# A helical minibinder against the E9imm peptide

A lone tryptophan, on a loop just past a tyrosine, marks this site on the E9imm peptide from Actinomycetes. An acidic helix lies near the aromatic pair.

Target sequence: MGDHEALGRDELVGIVRQLQEAKGTEQEQDRLLEVLLANVPDPNVSDLIYWPVSTLTPEEIVDRALAYRPFTL

Starting minibinder, 74 residues: LSRRKLLIHRVVRAMKRAVLALKEEYRGMGVSPEFIVDLAMELAWEELSPEERRVFKEIEPKLYKLFVNELREQ

A model of the two together, with the target as the first chain:
């Protein structure tokens, strides 16, 4: 599950903040999103950034994405 | 990540940039969220590729609602 150098929470928060700010080239933003997707269990974390039901802080987004549990019961 | 979802993300990013720029430009002038978002949509459209413009037109009502609601919550 975290068998290598997983990014820590603070690094993920920084990535989400950069994604919310939408700065830099589209390629840089796509790359940041790819990194985020590789480091959180929520496969739909981009919806929390781009299609939120309500405004979320980077911390809230990361915490939800890390706490994500697929339906299993 | 589907091609369509990638294009949606790019459209939303263009909107975010436009909204942020217009919020700063019209700071303190008492303009409505609707005014900001209407103008932001014009600015974002200018940045978009033909593929992105097709997606923009498909999601335009949701895009408008999303950004107006976000501005009202601030």
């Amino acid at each position: 599950m975290g068998d290598h150098e997983a990014l820590g929470r603070d690094e993920l928060v920084g990535i989400v903040r950069q994604l919310q700010e939408a700065k830099g080239t589209e390629q840089e933003q796509d790359r940041l999103l790819e990194v985020l997707l590789a480091n959180v269990p929520d496969p739909n974390v981009s919806d929390l950034i781009y299609w939120p039901v309500s405004t979320l802080t980077p911390e809230e987004i990361v915490d939800r994405a890390l706490a994500y549990r697929p339906f299993t019961l | 990540l589907s091609r369509r979802k990638l294009l949606i993300h790019r459209v939303v990013r263009a909107m975010k940039r436009a909204v942020l720029a217009l919020k700063e430009e019209y700071r303190g002038m008492g303009v409505s969220p609707e005014f900001i978002v209407d103008l932001a949509m014009e600015l974002a459209w200018e940045e978009l590729s033909p593929e992105e413009r097709r997606v923009f037109k498909e999601i335009e009502p949701k895009l408008y609602k999303l950004f107006v609601n976000e501005l009202r919550e601030q």

At the start, binder helix 1 sets R10, R13 and R17 against the acidic patch of target E26 and D30, and H9 and V12 against target Y50. Binder I8 joins I59, K62, L63 and L66 of helix 3 around target W51.

Every structure and binding effect here is computed, not measured. Each variant edits the template, meaning the best binder so far, and is compared with it.

## The ends of the interface

The first variant carries L1K and K16R, and the predicted verdict is a much improved binder. In the binder's N-terminal loop, L1 only grazes target L33, whereas K1 forms a salt bridge with target E34. R16 keeps the lysine's contact with target A22, and binder R17 gains a hydrogen bond to that residue's backbone, though binder K5 loses its polar contacts. The new charge pair may help, but neither edit is isolated. Both enter the template.

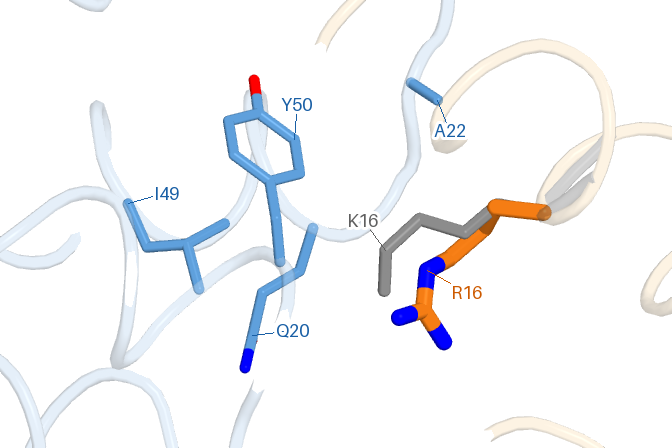
K16R beside target Q20, A22, I49 and Y50, with the old side chain gray, the new one orange and target residues blue. Throughout, dashed lines are the polar contacts of just the one model drawn; the text follows the consensus of the predictions, so the two can differ.

As a variant of the template, K1E with E73R is predicted to be a far weaker binder. E1 gives up the salt bridge to target E34. On helix 3, E73 touches target S54 and hydrogen-bonds to target T55, while R73 bonds to the backbone of target V53 instead. Either charge reversal could be responsible.

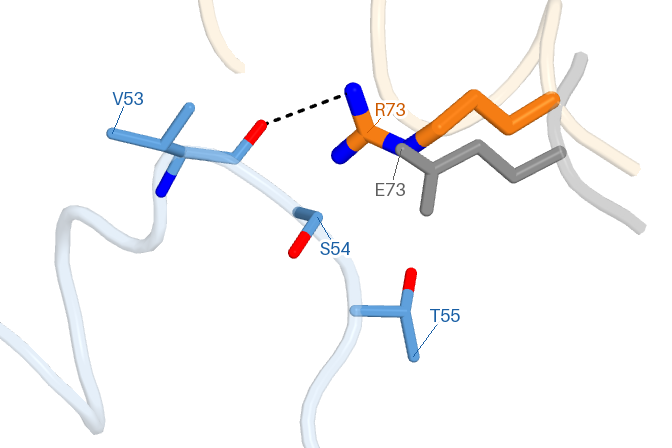
E73R beside target V53, S54 and T55.

## Around the aromatic pair and its loop

For L66G with E70Q, the call is that predicted binding is sharply down. Glycine removes the helix 3 side chain that rests against target W51, and binder V12 loses that ring too. Position 70 skims target T55 either way. Lost nonpolar contact and glycine's low helix propensity are plausible causes.

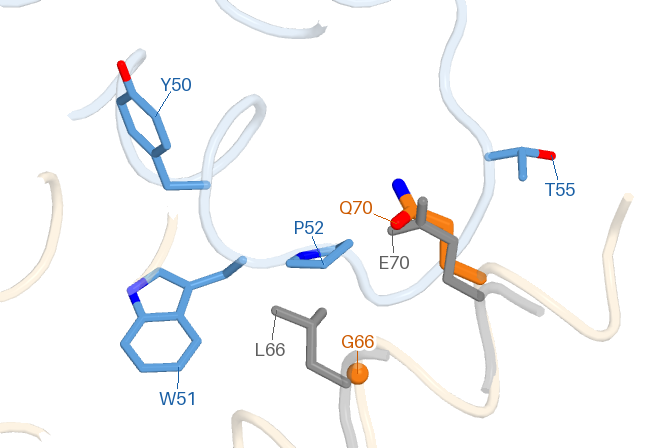
L66G and E70Q with target Y50, W51, P52 and T55.

The H9Q and L66T variant is computed to be a badly impaired binder. In the template, H9 lies against target L33 and Y50, and L66 against target W51. The variant cannot be placed reliably, so its contacts are unknown. Both replacements probably offer these hydrophobic residues a poorer surface.

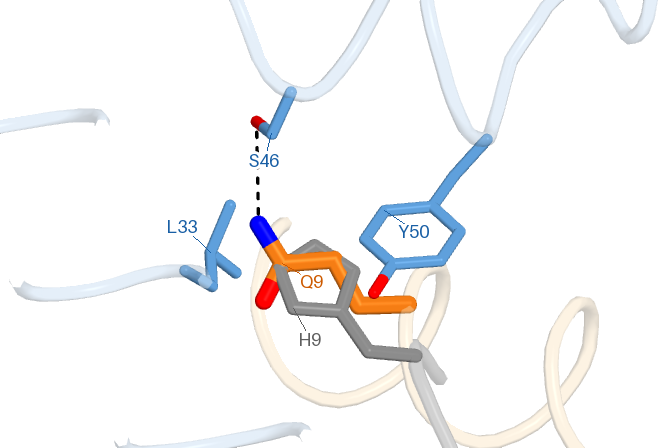
H9Q among target L33, S46 and Y50.

Relative to the template, R17N with E73N is a far weaker binder in prediction. R17 pairs with target E26 and bonds to the backbone of target A22, while E73 engages target T55. No dependable arrangement emerges for the variant, but the short, neutral asparagines may fail to reach those partners.

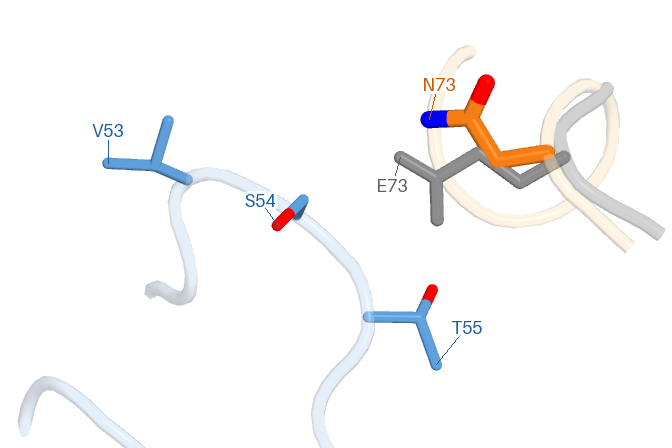
E73N near target V53, S54 and T55, with the variant laid onto the template's pose.

The call for I8H with R16Q is a steep fall in modelled binding. These helix 1 edits replace an isoleucine touching target W51 and an arginine touching target A22. The resulting complex is too uncertain to show which change matters.

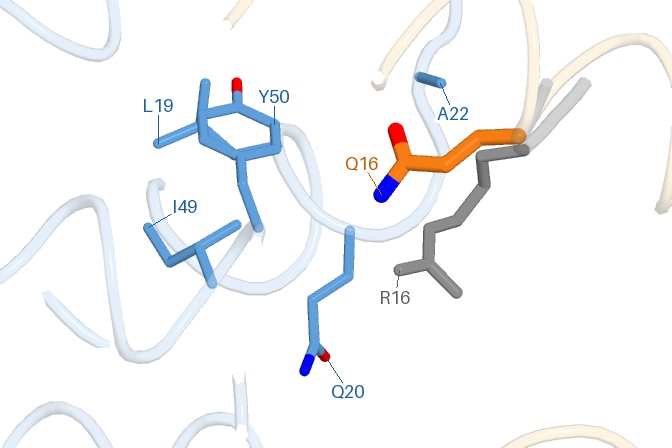
R16Q with target L19, Q20, A22, I49 and Y50.

For K62I with L63F, the predicted verdict is a severely impaired binder. On helix 3, K62 lies along target W51 and L63 just brushes it. A branched side chain and a bulky ring might fit poorly around the tryptophan, although there is no trustworthy structure to confirm it.

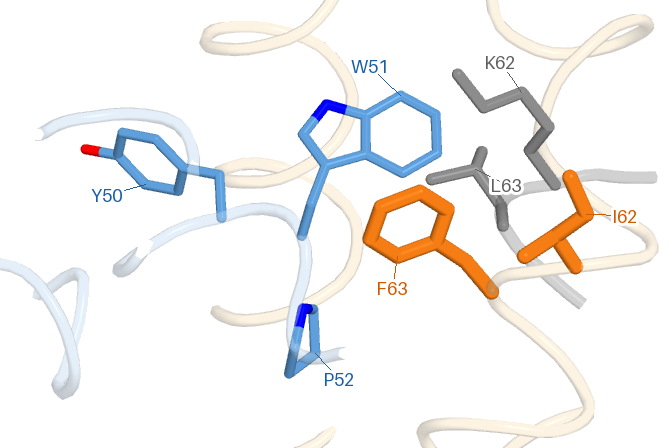
L63F and K62I beside target Y50, W51 and P52.

## Along helix 1

With R13M and E70L, the template is expected to become a far weaker binder. R13 forms salt bridges with target E26 and D30, hydrogen-bonds to target Y50, and lies against target A22, Q29 and Y50. Methionine cannot supply that charge or donate those bonds. This is a likely cause, but the variant's placement is unresolved, and E70L near target T55 may contribute.

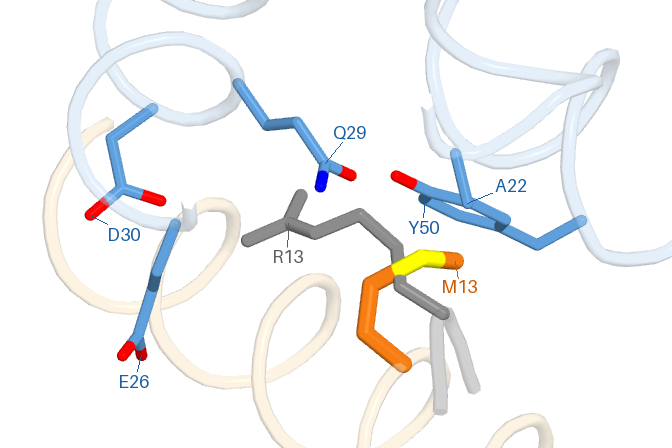
R13M among target A22, E26, Q29, D30 and Y50.

Here is the call for K5R: predicted binding is down. K5 makes only glancing contact with target N44 and S46, whereas R5 hydrogen-bonds to target S46 and pairs with target D47. These apparently favorable contacts do not explain the decline.

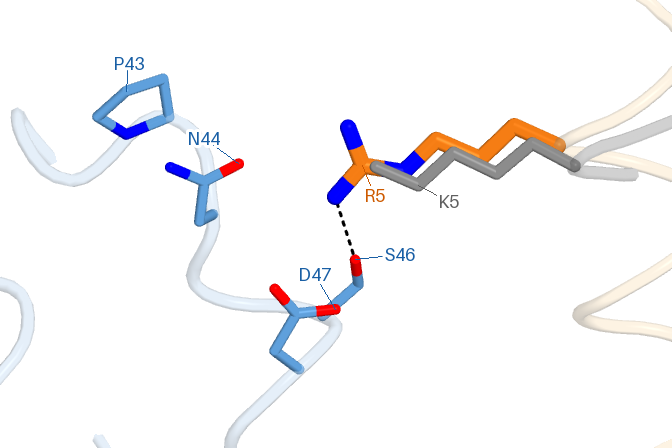
K5R beside target P43, N44, S46 and D47.

The verdict on V12H with L22V is a roughly equivalent binder, as modelled. H12 keeps valine's contact with target Y50 and W51 and adds a hydrogen bond to the tyrosine's backbone, while binder R17 loses its bond to target A22. Position 22 of the binder makes no lasting contact either way. Histidine seems tolerated here, but the template stays unchanged.

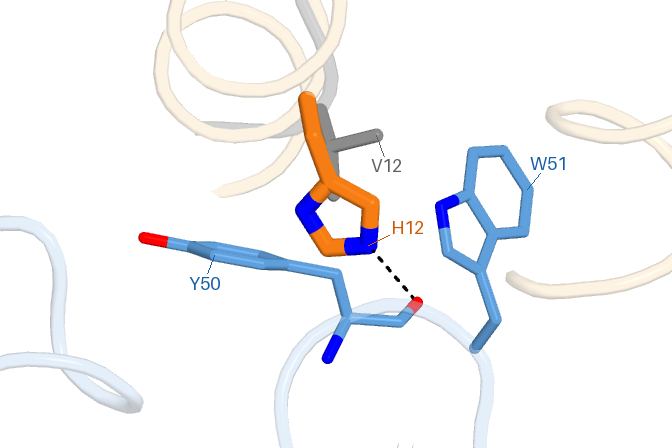
V12H against target Y50 and W51.

As a variant of the template, R10K is predicted to bind far more weakly. R10 rests against target E26 and pairs with target D30, while K10 forms salt bridges with both. Elsewhere, binder R13 and R17 lose contacts with target A22, and binder E73 loses its backbone bond to target T55, though K5 regains its polar partners. Charge alone appears insufficient: arginine's broad, flat guanidinium group may help seat the helix.

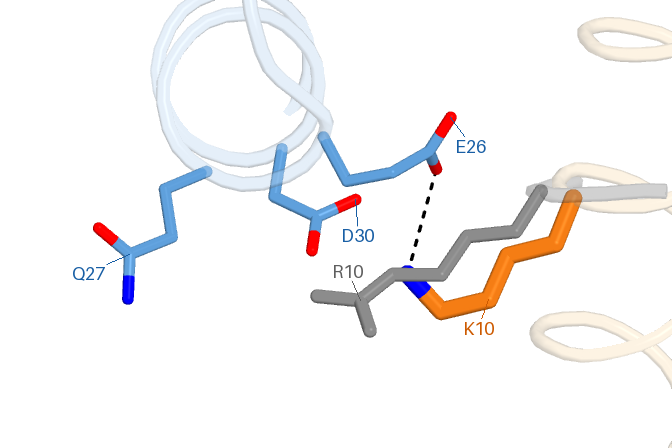
R10K facing target E26, Q27 and D30.

For R13W with E73L, computed binding is far down. Tryptophan cannot reproduce R13's salt bridges to target E26 and D30, nor leucine E73's hydrogen bonds to target T55. With no credible placement of the variant, lost polar contacts remain an inference.

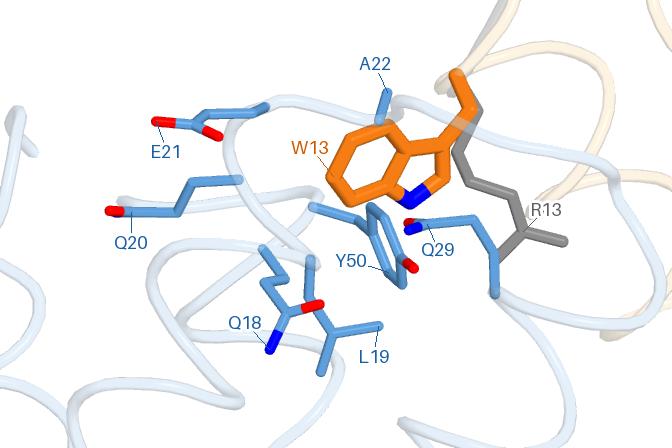
R13W, overlaid on the template's pose, near target residues including Q20, A22, Q29 and Y50.

## The tryptophan and the acidic patch

The L6K and K62F variant comes out as an impaired binder in prediction. On helix 1, L6 touches target D30, but K6 finds no stable partner despite its complementary charge. F62 still meets target W51, yet binder V12 and L66 lose that ring, and binder R10 loses its salt bridge to target D30. The cost may lie in these disturbed neighbors.

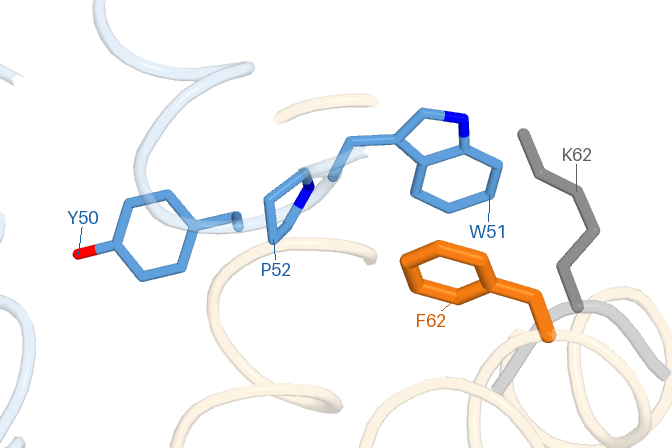
K62F beside target Y50, W51 and P52.

Against the template, R13K with L63A is modelled as a much weaker binder. Lysine keeps the charge that R13 presents to target E26 and D30 but has less hydrogen-bonding capacity. Alanine shortens a side chain at the edge of target W51. The variant has no reliable docked structure, and the two effects cannot be separated.

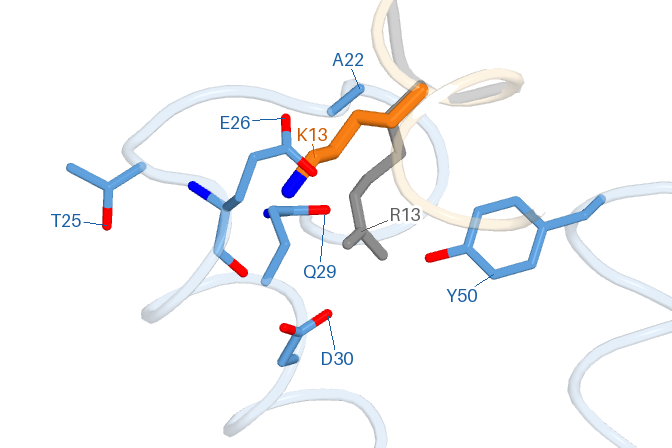
R13K, superimposed on the template's pose, with target A22, T25, E26, Q29, D30 and Y50.

Here is the call for I8E: predicted binding is up. I8 sits against target W51, whereas E8 hardly reaches it, and binder R17 loses its backbone bond to target A22. The contacts do not account for the gain, but this single edit suggests that position 8 need not be hydrophobic. I8E joins the template.

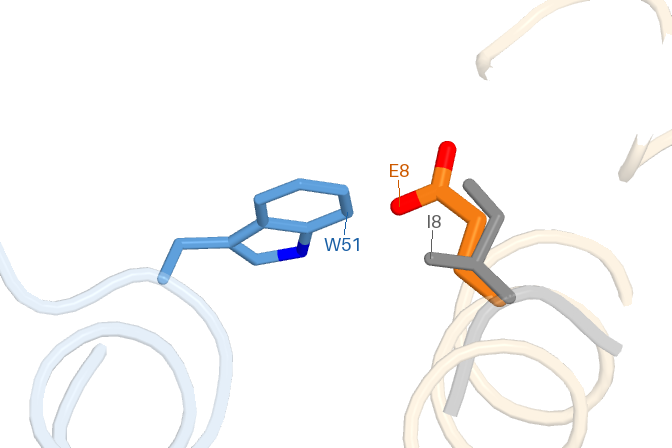
I8E next to target W51.

For R10E with L63S, the computed verdict is a greatly impaired binder. E10 still touches target E26, but the salt bridge to target D30 gives way to a negative charge close to both acids. S63 keeps leucine's contact with target W51. Repulsion is the likeliest explanation, though serine may share the blame.

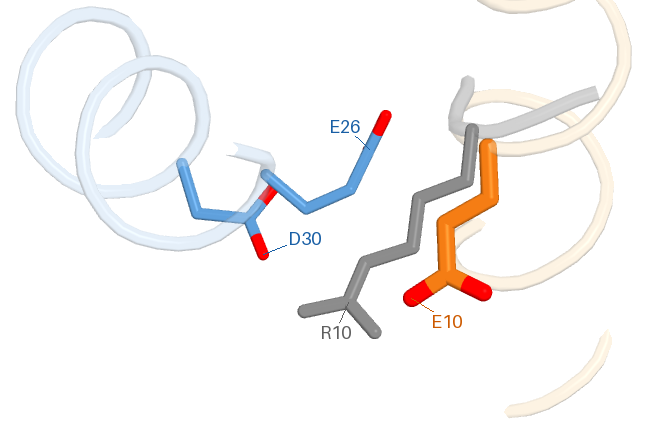
R10E facing target E26 and D30.

## The rim of the site

As a variant of the template, L20I with E70Q is predicted to be a stronger binder. Position 20 on binder helix 1 only brushes target E21 before and after, and Q70 adds a faint contact with target P52 to that with T55. Binder R16 gains hydrogen bonds to the backbone of target Q20 and I49, so the benefit may be indirect. Both edits are carried forward.

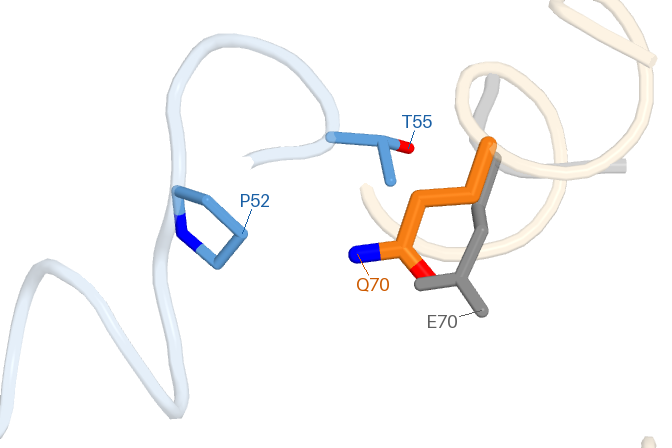
E70Q near target P52 and T55.

The call for R16M with Y64R is that expected binding is about flat. M16 trades arginine's backbone hydrogen bonds for contact with target Q20 and Y50, while still touching target A22. Position 64 on helix 3 stays off the target, and binder L6 loses target D30. Broader packing may offset the lost bonds. Neither edit is kept.

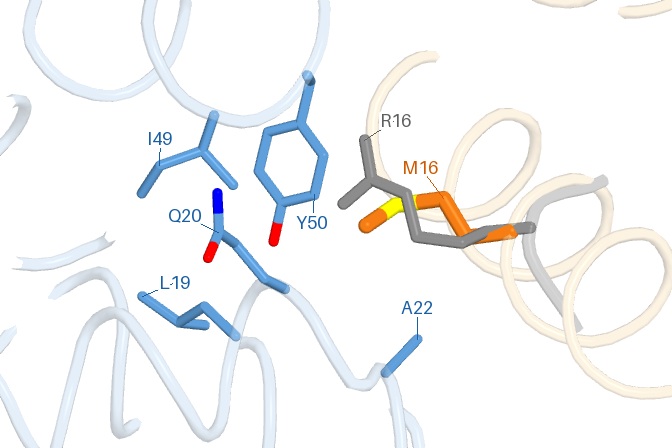
R16M among target L19, Q20, A22, I49 and Y50.

The L6I and L63Y variant is predicted to be a heavily impaired binder. In the template, L6 meets target D30 and L63 meets target W51. Altered branching or tyrosine's bulk could spoil the fit, but the modelled complex is too uncertain to say.

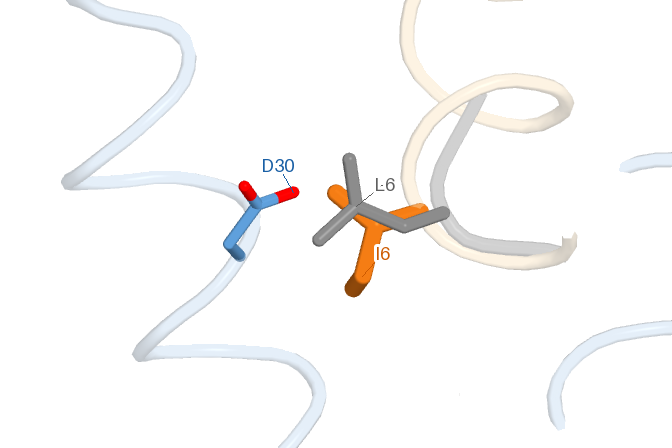
L6I beside target D30, with the variant placed on the template's pose.

## The interface as a whole

The best design overall carries L1K, I8E, K16R, L20I and E70Q, and is predicted to bind far better than the start.

Final sequence: KSRRKLLEHRVVRAMRRAVIALKEEYRGMGVSPEFIVDLAMELAWEELSPEERRVFKEIEPKLYKLFVNQLREQ

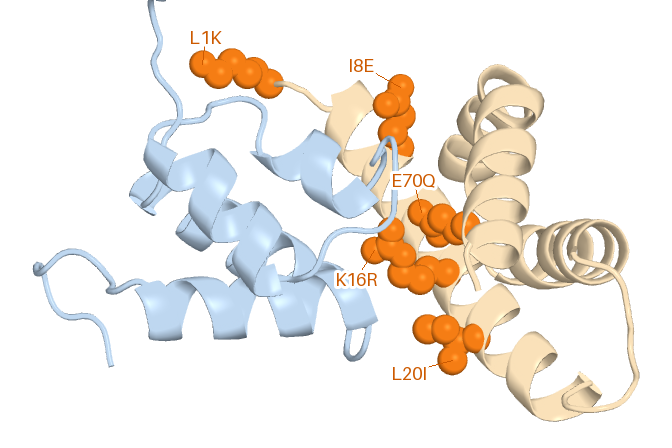
The final complex, with the target pale blue, the binder pale orange and side chains that differ from the start as orange spheres.

The predictions favor arginines at binder positions 10, 13 and 17, facing the acidic patch of target E26 and D30. The evidence is cleanest at position 10, where even lysine costs a great deal. Positions 13 and 17 are tested only in paired edits.

Around target Y50 and W51, they favor keeping binder H9, V12, K62, L63 and L66, along with the untested I59. Histidine appears acceptable at 12, and glutamate is preferred to isoleucine at 8. Toward the edges, the favored binder has lysine at 1, arginine or perhaps methionine at 16, I20 together with Q70, and glutamate at 73 to accept hydrogen bonds from target T55.

The predictions argue against an acid at binder position 10 and arginine at 5. With the caution due to paired edits, they also disfavor replacing R13 or E73, shrinking L66, and putting aromatic rings at 62 or 63 beside the target's tryptophan.